Mutating a minibinder against a Noccaea caerulescens F-box protein

The target is an F-box protein from Noccaea caerulescens, possibly a single domain of it.

Target sequence: MMTIEELPSKKSFDDTCLLLRLPEEVIGDISRFLSPSDVCNLSLCCKSLRDILDTEDIWLAQCALVKGLPLSEIVQWRIWVSSYKVLCRLLVDVL

Starting binder sequence: NKGKSNFILYLMKQLVKKMKKEVEKKGNKKEAFDALEKLLDVIEKAMNGDIDFKEMNKRISELDKAVPGDEELLKKFRKLEDYFEALIQ

The two are predicted to dock like this:
Amino acid sequence: MMTIEELPSKKSFDDTCLLLRLPEEVIGDISRFLSPSDVCNLSLCCKSLRDILDTEDIWLAQCALVKGLPLSEIVQWRIWVSSYKVLCRLLVDVL
Amino acid sequence: NKGKSNFILYLMKQLVKKMKKEVEKKGNKKEAFDALEKLLDVIEKAMNGDIDFKEMNKRISELDKAVPGDEELLKKFRKLEDYFEALIQ
Repeated sequence: MMTIEELPSKKSFDDTCLLLRLPEEVIGDISRFLSPSDVCNLSLCCKSLRDILDTEDIWLAQCALVKGLPLSEIVQWRIWVSSYKVLCRLLVDVL
Repeated sequence: NKGKSNFILYLMKQLVKKMKKEVEKKGNKKEAFDALEKLLDVIEKAMNGDIDFKEMNKRISELDKAVPGDEELLKKFRKLEDYFEALIQ
């Protein structure tokens, strides 16, 4: 039987640090269960999370999750915008 | 470039569809709904190669006059204008 210990009252900063104990690949995988706005908010918490999450492969995955758009279309559309992050914003705005 | 134009037309099409749903939910906005339907038809024709920027501009101007003063719809309309400006460049 597990004993529950009372945590000291610490801020979301401590929760962010706990996330960074995970490998970058795992943090990326978790992001696929988050909305684009949640990914943005998480990336603003600290530089380490920004460096992991504010990347092309993370935002490509986010684009693909918007209404299940075909990956081939998303890759072709990337040519006309500065980043997949921008593309995701455009897609969320119109879909 | 055709690829870029088709992408912008896709964004415009989806935005017009979204505005139609919002106008339909409000009710009693037949003029705005009709303007959106006409604009959607012009956008779809353009996506199929029948491009008429003059007609598209006309339908956007008519929509401007008919769109309700609702802040959310006006925000979407301004985005639509931005996409059109990008399309005709």

Every structure and outcome here is a computed prediction about the interface, and none is a laboratory measurement.

Round 1 applies Q14N+K75R to the starting binder, and predicted binding is stronger. In the binder's first helix, Q14 lies against the target's V94 and L95, and N14 does the same with an amide side chain one carbon shorter. Position 75, in the fourth helix, makes no lasting contact as lysine or arginine. The shorter amide may fit more neatly, but the contacts do not explain the gain, and neither mutation can be credited alone. Both are carried forward, making this design the baseline.

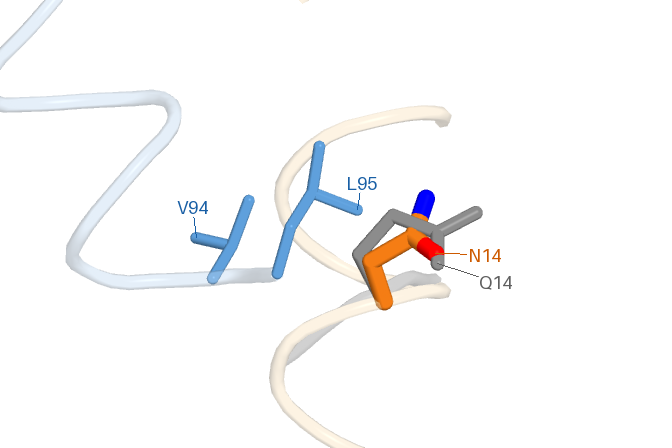
Q14N beside the target's V94 and L95, with the old side chain in gray, the new one in orange and target residues in blue. Only one of the repeated predictions is pictured each time, with dashes for its possible hydrogen bonds; the description keeps to bonds found in a majority of the models.

Round 2 tries N1Q+K4A, and predicted binding is much weaker. In the baseline, the binder's terminal N1 and first-helix K4 both rest on the target's W80. The variant has no reliable placement on the target, so its contacts cannot be read. Lysine's long carbon chain can lie along an aromatic ring where alanine falls short, which may account for part of the loss. The baseline stays.

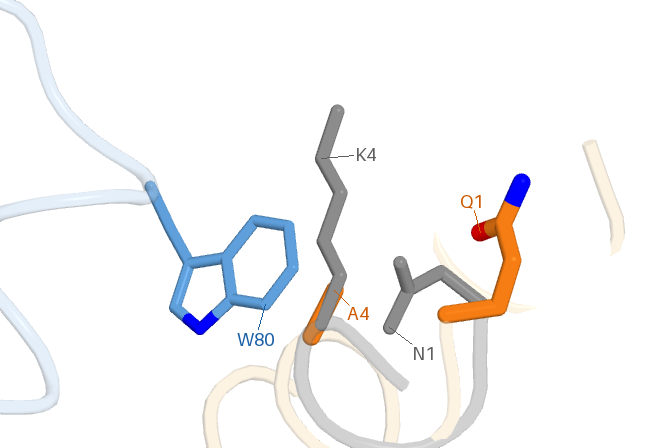
N1Q+K4A near the target's W80.

With Y10W+Q89N in round 3, predicted binding is stronger. The binder's Y10, in the first helix, touches only the target's W77, whereas W10 also reaches L69, L91 and L95. The binder's K18 gains a contact with target L95 too. Tryptophan's larger ring system plausibly covers more of this hydrophobic patch. Position 89, at the binder's far end, has no stable contact before or after, so W10 is the likelier cause, although it is not tested alone. Both mutations join the baseline.

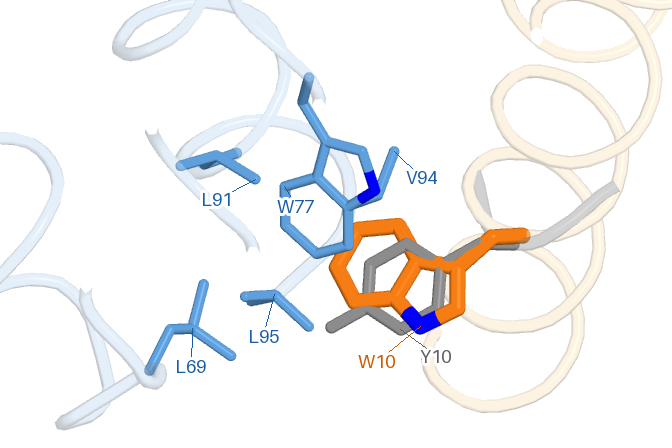
Y10W among the target's L69, W77, L91, V94 and L95.

Round 4 brings K13R+E37D and leaves predicted binding about the same. These positions, in the binder's first and second helices, do not engage the target in either form. Each mutation also preserves charge, so a neutral result is unsurprising. Neither is kept.

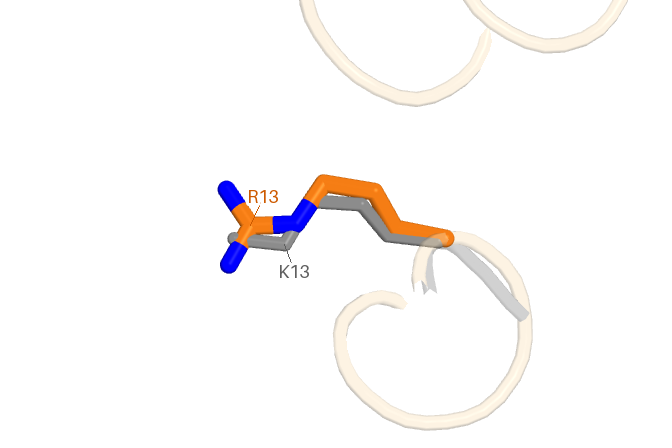
K13R, with no target residue close enough to draw.

In round 5, K2L+E22I makes predicted binding much weaker. Neither K2 nor E22, both in the binder's first helix, holds a contact with the target, yet the variant cannot be positioned with confidence. The contacts offer no explanation. Trading charged residues for hydrophobic ones might disturb the helix or favor competing arrangements. The pair is dropped.

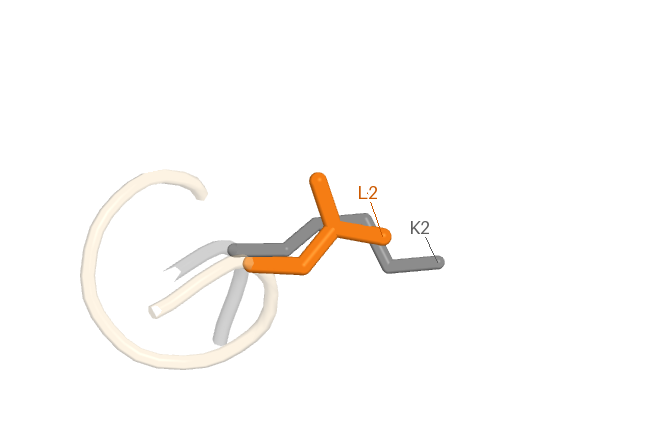
K2L, with no target residue in drawing range.

Round 6 tests K4M+F7N, and predicted binding is far weaker. The binder's F7 normally sits among the target's W77, W80, L87 and L90, with binder K4 on W80 one helical turn away. No dependable bound arrangement remains. A small, polar asparagine is probably a poor substitute for a phenyl ring in such nonpolar surroundings, though K4M may contribute. The baseline is unchanged.

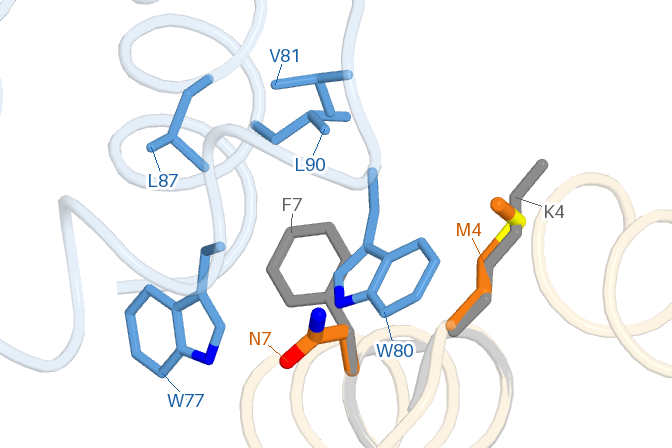
K4M+F7N laid onto the earlier design's pose, with the target's W77, W80, V81, L87 and L90.

For N1W+K18F in round 7, predicted binding is much weaker. The binder's N1 touches target W80, while K18, in the first helix, hydrogen bonds to the backbone of target V92 and D93 and leans on L95. The variant's position is uncertain. Phenylalanine has no side-chain donor for backbone carbonyls, a plausible cost, but the effect of the bulky W1 cannot be separated out. Both are discarded.

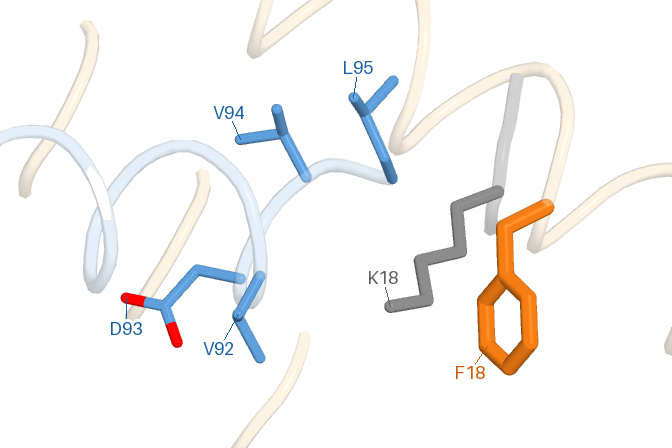
K18F superimposed on the earlier design's pose, by the target's V92, D93, V94 and L95.

Round 8 introduces S5M+K54G, with predicted binding essentially unchanged. Position 5 in the binder's first helix and position 54 in its third have no persistent target contact before or after. Even glycine, which tends to destabilize helices, passes here without an evident net cost. The baseline stays as it is.

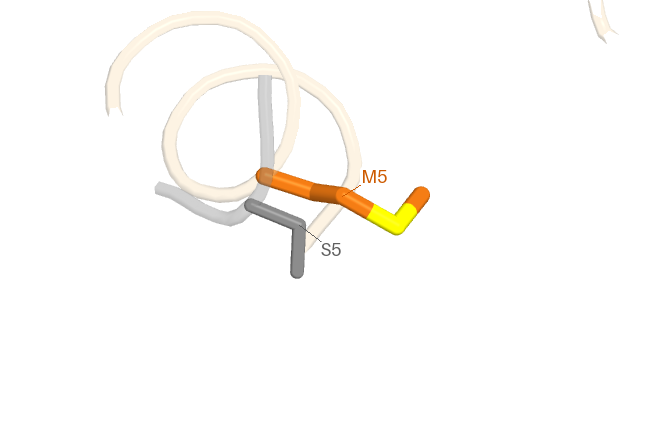
S5M, with no target residue near enough to show.

F7V+N14A comes in round 9, and predicted binding is much weaker. Both mutations shrink binder side chains at the interface: F7 in the target's tryptophan and leucine cluster, and N14 against target V94 and L95. No convincing complex is predicted. Valine is hydrophobic but probably too short to span the space that phenylalanine fills, and alanine offers less surface than asparagine. Either loss could matter, and neither mutation is retained.

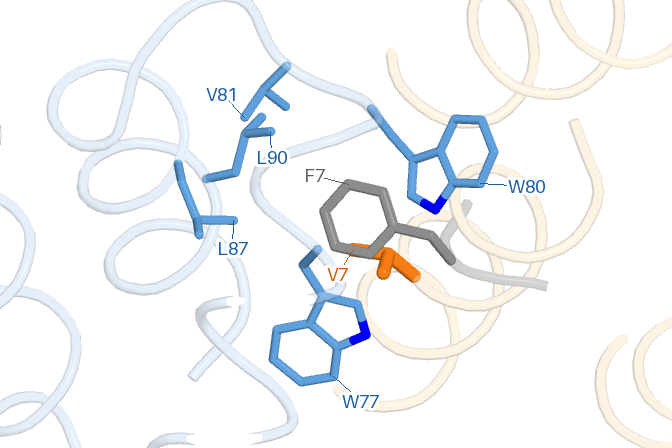
F7V placed on the earlier design's pose, amid the target's W77, W80, V81, L87 and L90.

Round 10 makes N14K+K18P, and predicted binding is far weaker. In the baseline these binder positions together meet the target's stretch from V92 to L95, but the variant finds no reliable position. Proline cannot supply lysine's side-chain hydrogen bonds, and it also lacks the backbone NH that a regular helix needs. That suggests a double penalty, leaving the effect of K14 unknown. The baseline holds.

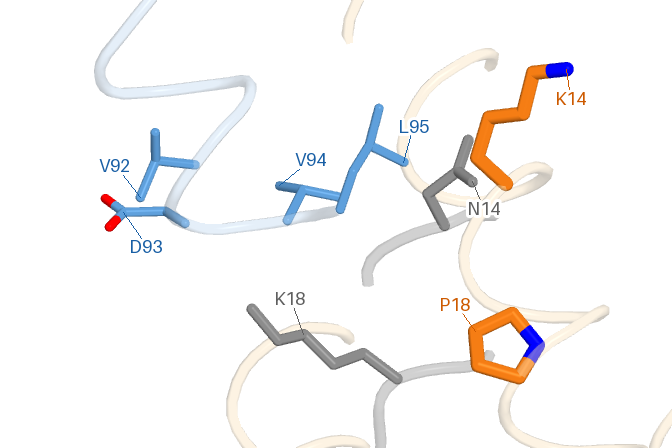
N14K+K18P next to the target's V92, D93, V94 and L95.

Under F7I+L11A in round 11, predicted binding is much weaker. The binder's I7 keeps target W77, W80 and L90 but no longer reaches L87. Binder L11, in the first helix, covers target L90 and V94, while A11 retains only L90. The loss spreads along the helix: K4 leaves target W80, N14 leaves L95, and K18 loses its hydrogen bond to V92.

The binder's W10 does pick up target L90 and V94, and its Y83 forms a hydrogen bond to target D93, but these gains do not compensate. The smaller side chains seem to let the helix settle into a poorer fit. The pair is not kept.

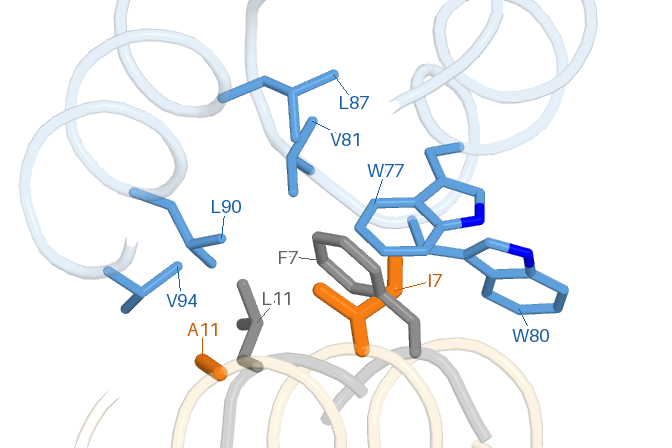
F7I+L11A against the target's W77, W80, V81, L87, L90 and V94.

Round 12 tries G3R+K79R, and predicted binding is weaker. Position 3, in the binder's first helix, only grazes target W80 as glycine or arginine. In the fourth helix, R79 preserves both the packing and the salt bridge that K79 makes with target D93. The losses appear elsewhere, as binder F7 leaves target L90, L15 leaves V94 and K18 leaves L95. One of the bulkier residues may nudge the binder out of place, so keeping a salt bridge need not preserve the surrounding fit. Both are set aside.

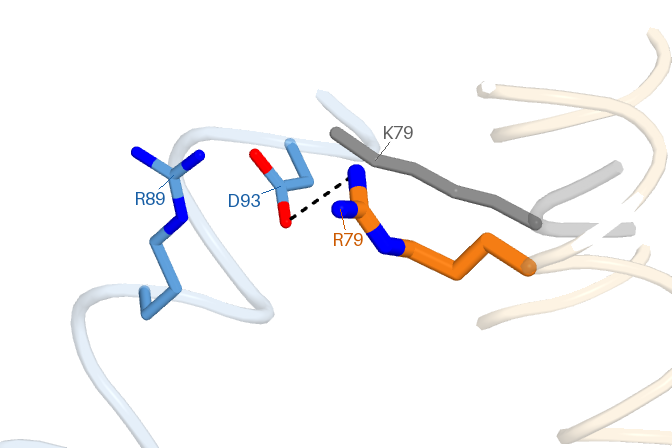
K79R near the target's R89 and D93.

In round 13 the mutations are L11Y+L15M, and predicted binding is much weaker. The binder's Y11 keeps leucine's contacts with target L90 and V94 and adds a hydrogen bond to the L90 backbone. In the same helix, M15 touches target V94 as L15 does. However, binder F7 loses target L90, and K18 loses both L95 and its hydrogen bond to V92. Tyrosine may be too large for this site, gaining a bond while displacing its neighbors, though methionine could share the blame. The baseline stands.

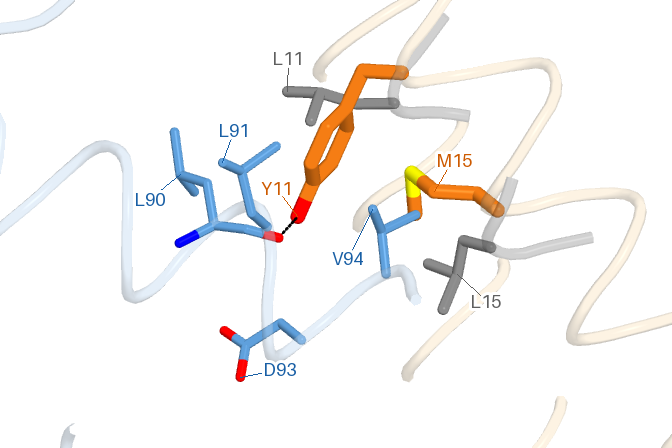
L11Y+L15M with the target's L90, L91, D93 and V94.

Round 14 pairs G3I+L15K, and predicted binding is weaker. Locally the mutations look productive: binder I3 packs against target W80, and K15 keeps target V94 while adding packing and a salt bridge with D93. Binder Y83 also gains a hydrogen bond to D93. But binder K79 loses its contact and salt bridge with that aspartate. The lysines appear to compete for the same charge, so the bridge merely moves, while V94 gets a less hydrophobic partner. The contribution of I3 is unresolved, and neither mutation is adopted.

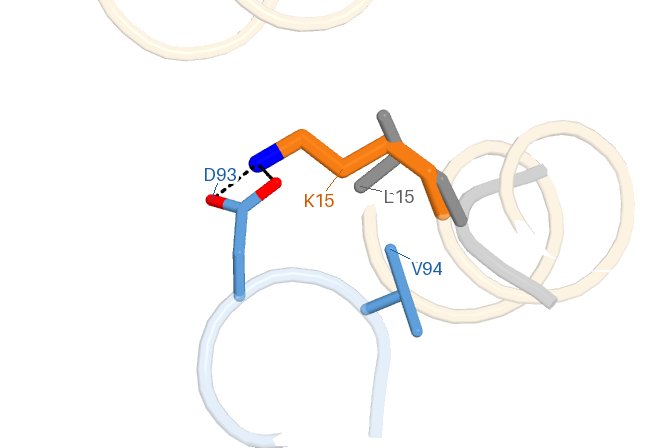
L15K beside the target's D93 and V94.

With L15A+K18L in round 15, predicted binding is far weaker. The binder gives up the leucine that covers target V94 and the lysine that bonds to the backbone of target V92 and D93. No trustworthy placement emerges. Alanine probably leaves a gap, and leucine can imitate lysine's carbon chain but not its amino group. The baseline is retained.

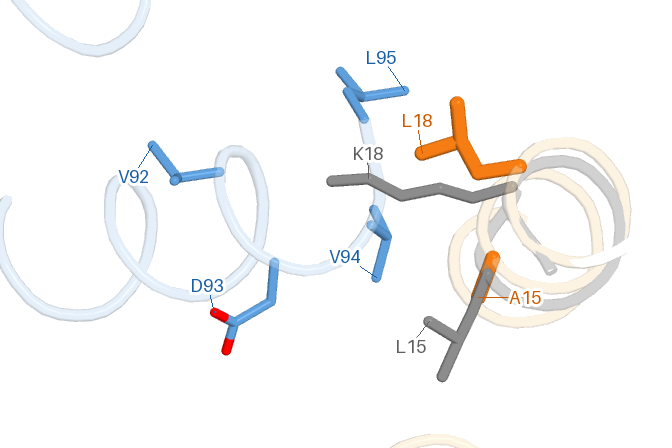
L15A+K18L laid onto the earlier design's pose, with the target's V92, D93, V94 and L95.

Round 16 tests G3M+K18Y, and predicted binding is much weaker. The binder's G3 has only a marginal contact with target W80, whereas K18 has its hydrogen bonds to the target backbone. The variant's binding arrangement is unresolved. Tyrosine can donate a hydrogen bond, but its rigid, neutral ring probably cannot stand in for a flexible, charged lysine. M3 may also carry a cost, and both are dropped.

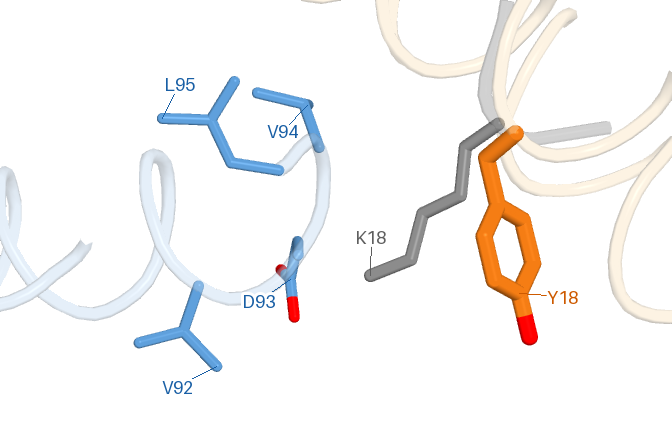
K18Y overlaid on the earlier design's pose, near the target's V92, D93, V94 and L95.

N1L+Y83R follows in round 17, and predicted binding is far weaker. Besides altering the binder's N1 contact with target W80, it removes Y83, which reaches from the fourth helix onto target L90 and V94. The complex can no longer be modelled confidently. Arginine likely suits those nonpolar residues less well than an aromatic ring, although the change at position 1 prevents a clean attribution. Nothing is carried forward.

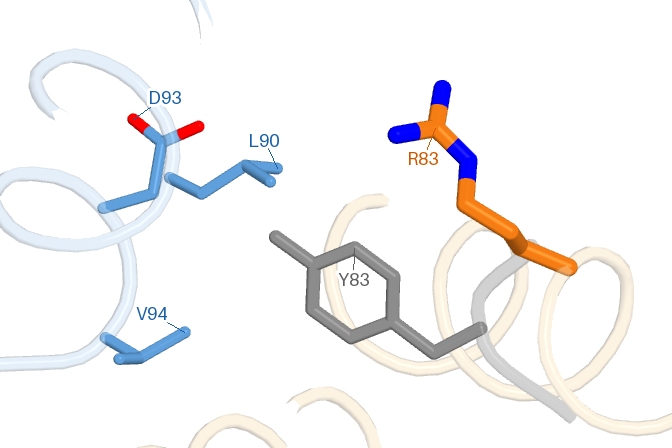
Y83R set onto the earlier design's pose, by the target's L90, D93 and V94.

Round 18 applies N1Y+W10M, and predicted binding is much weaker. The binder's N1 on target W80 becomes an aromatic residue, and W10, which spans target L69, W77, L91 and L95, becomes a slender methionine. The variant has no well-defined position. Methionine is hydrophobic but presumably covers too little of the patch, consistent with the earlier gain on enlarging this residue. Y1 may contribute as well. The baseline remains.

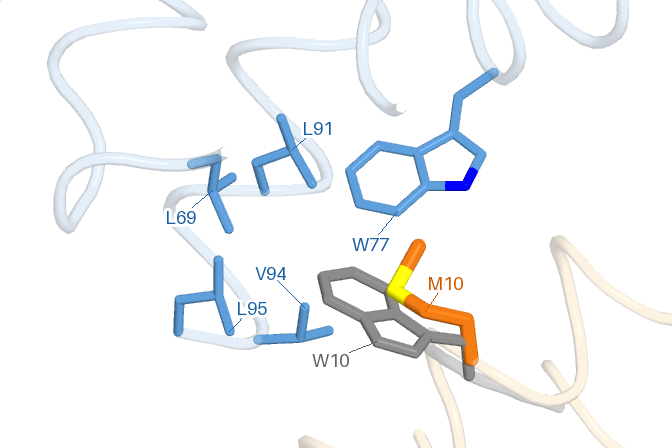
W10M among the target's L69, W77, L91, V94 and L95.

The best design is the one from round 3, carrying Y10W+Q14N+K75R+Q89N. Its interface is modelled with confidence, and its predicted binding is much stronger than that of the starting binder.

Final binder sequence: NKGKSNFILWLMKNLVKKMKKEVEKKGNKKEAFDALEKLLDVIEKAMNGDIDFKEMNKRISELDKAVPGDEELLRKFRKLEDYFEALIN

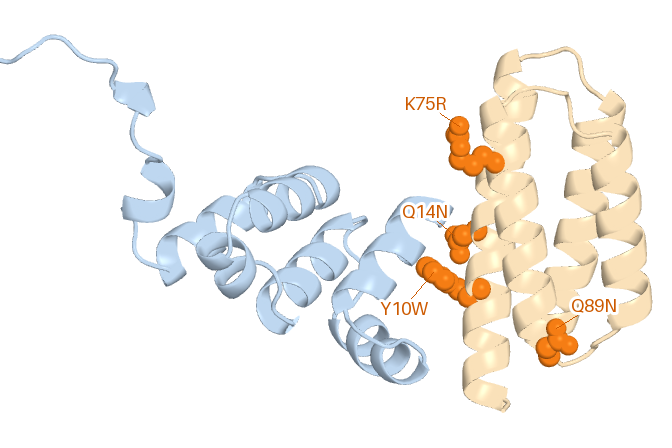
The final complex, with the target in pale blue, the binder in pale orange and the side chains that differ from the start as orange spheres.

Because all mutations come in pairs, preferences at single positions are inferences. The predictions favor a binder whose first helix lays closely fitted hydrophobic side chains along the target. That means phenylalanine at binder position 7 for target W77, W80, L87 and L90, tryptophan at 10 for target L69, W77, L91 and L95, and leucines at 11 and 15 around target V94. From the fourth helix, binder Y83 adds an aromatic cover over target L90 and V94.

Around this core, the predictions favor polar binder residues: N1 and K4 on target W80, a compact asparagine at 14, lysine at 18 for the backbone of target V92 and D93, and lysine at 79 for the charge of D93. Every variant replacing binder N1, G3, K4, F7, L11, L15 or K18 has weaker predicted binding. The changes to avoid appear to be shrinking the hydrophobic side chains, crowding position 11, adding a rival lysine near target D93, and making the binder's polar residues at 1, 18, or 2 and 22 together, hydrophobic. A new contact seems to help only when the rest of the interface keeps its fit.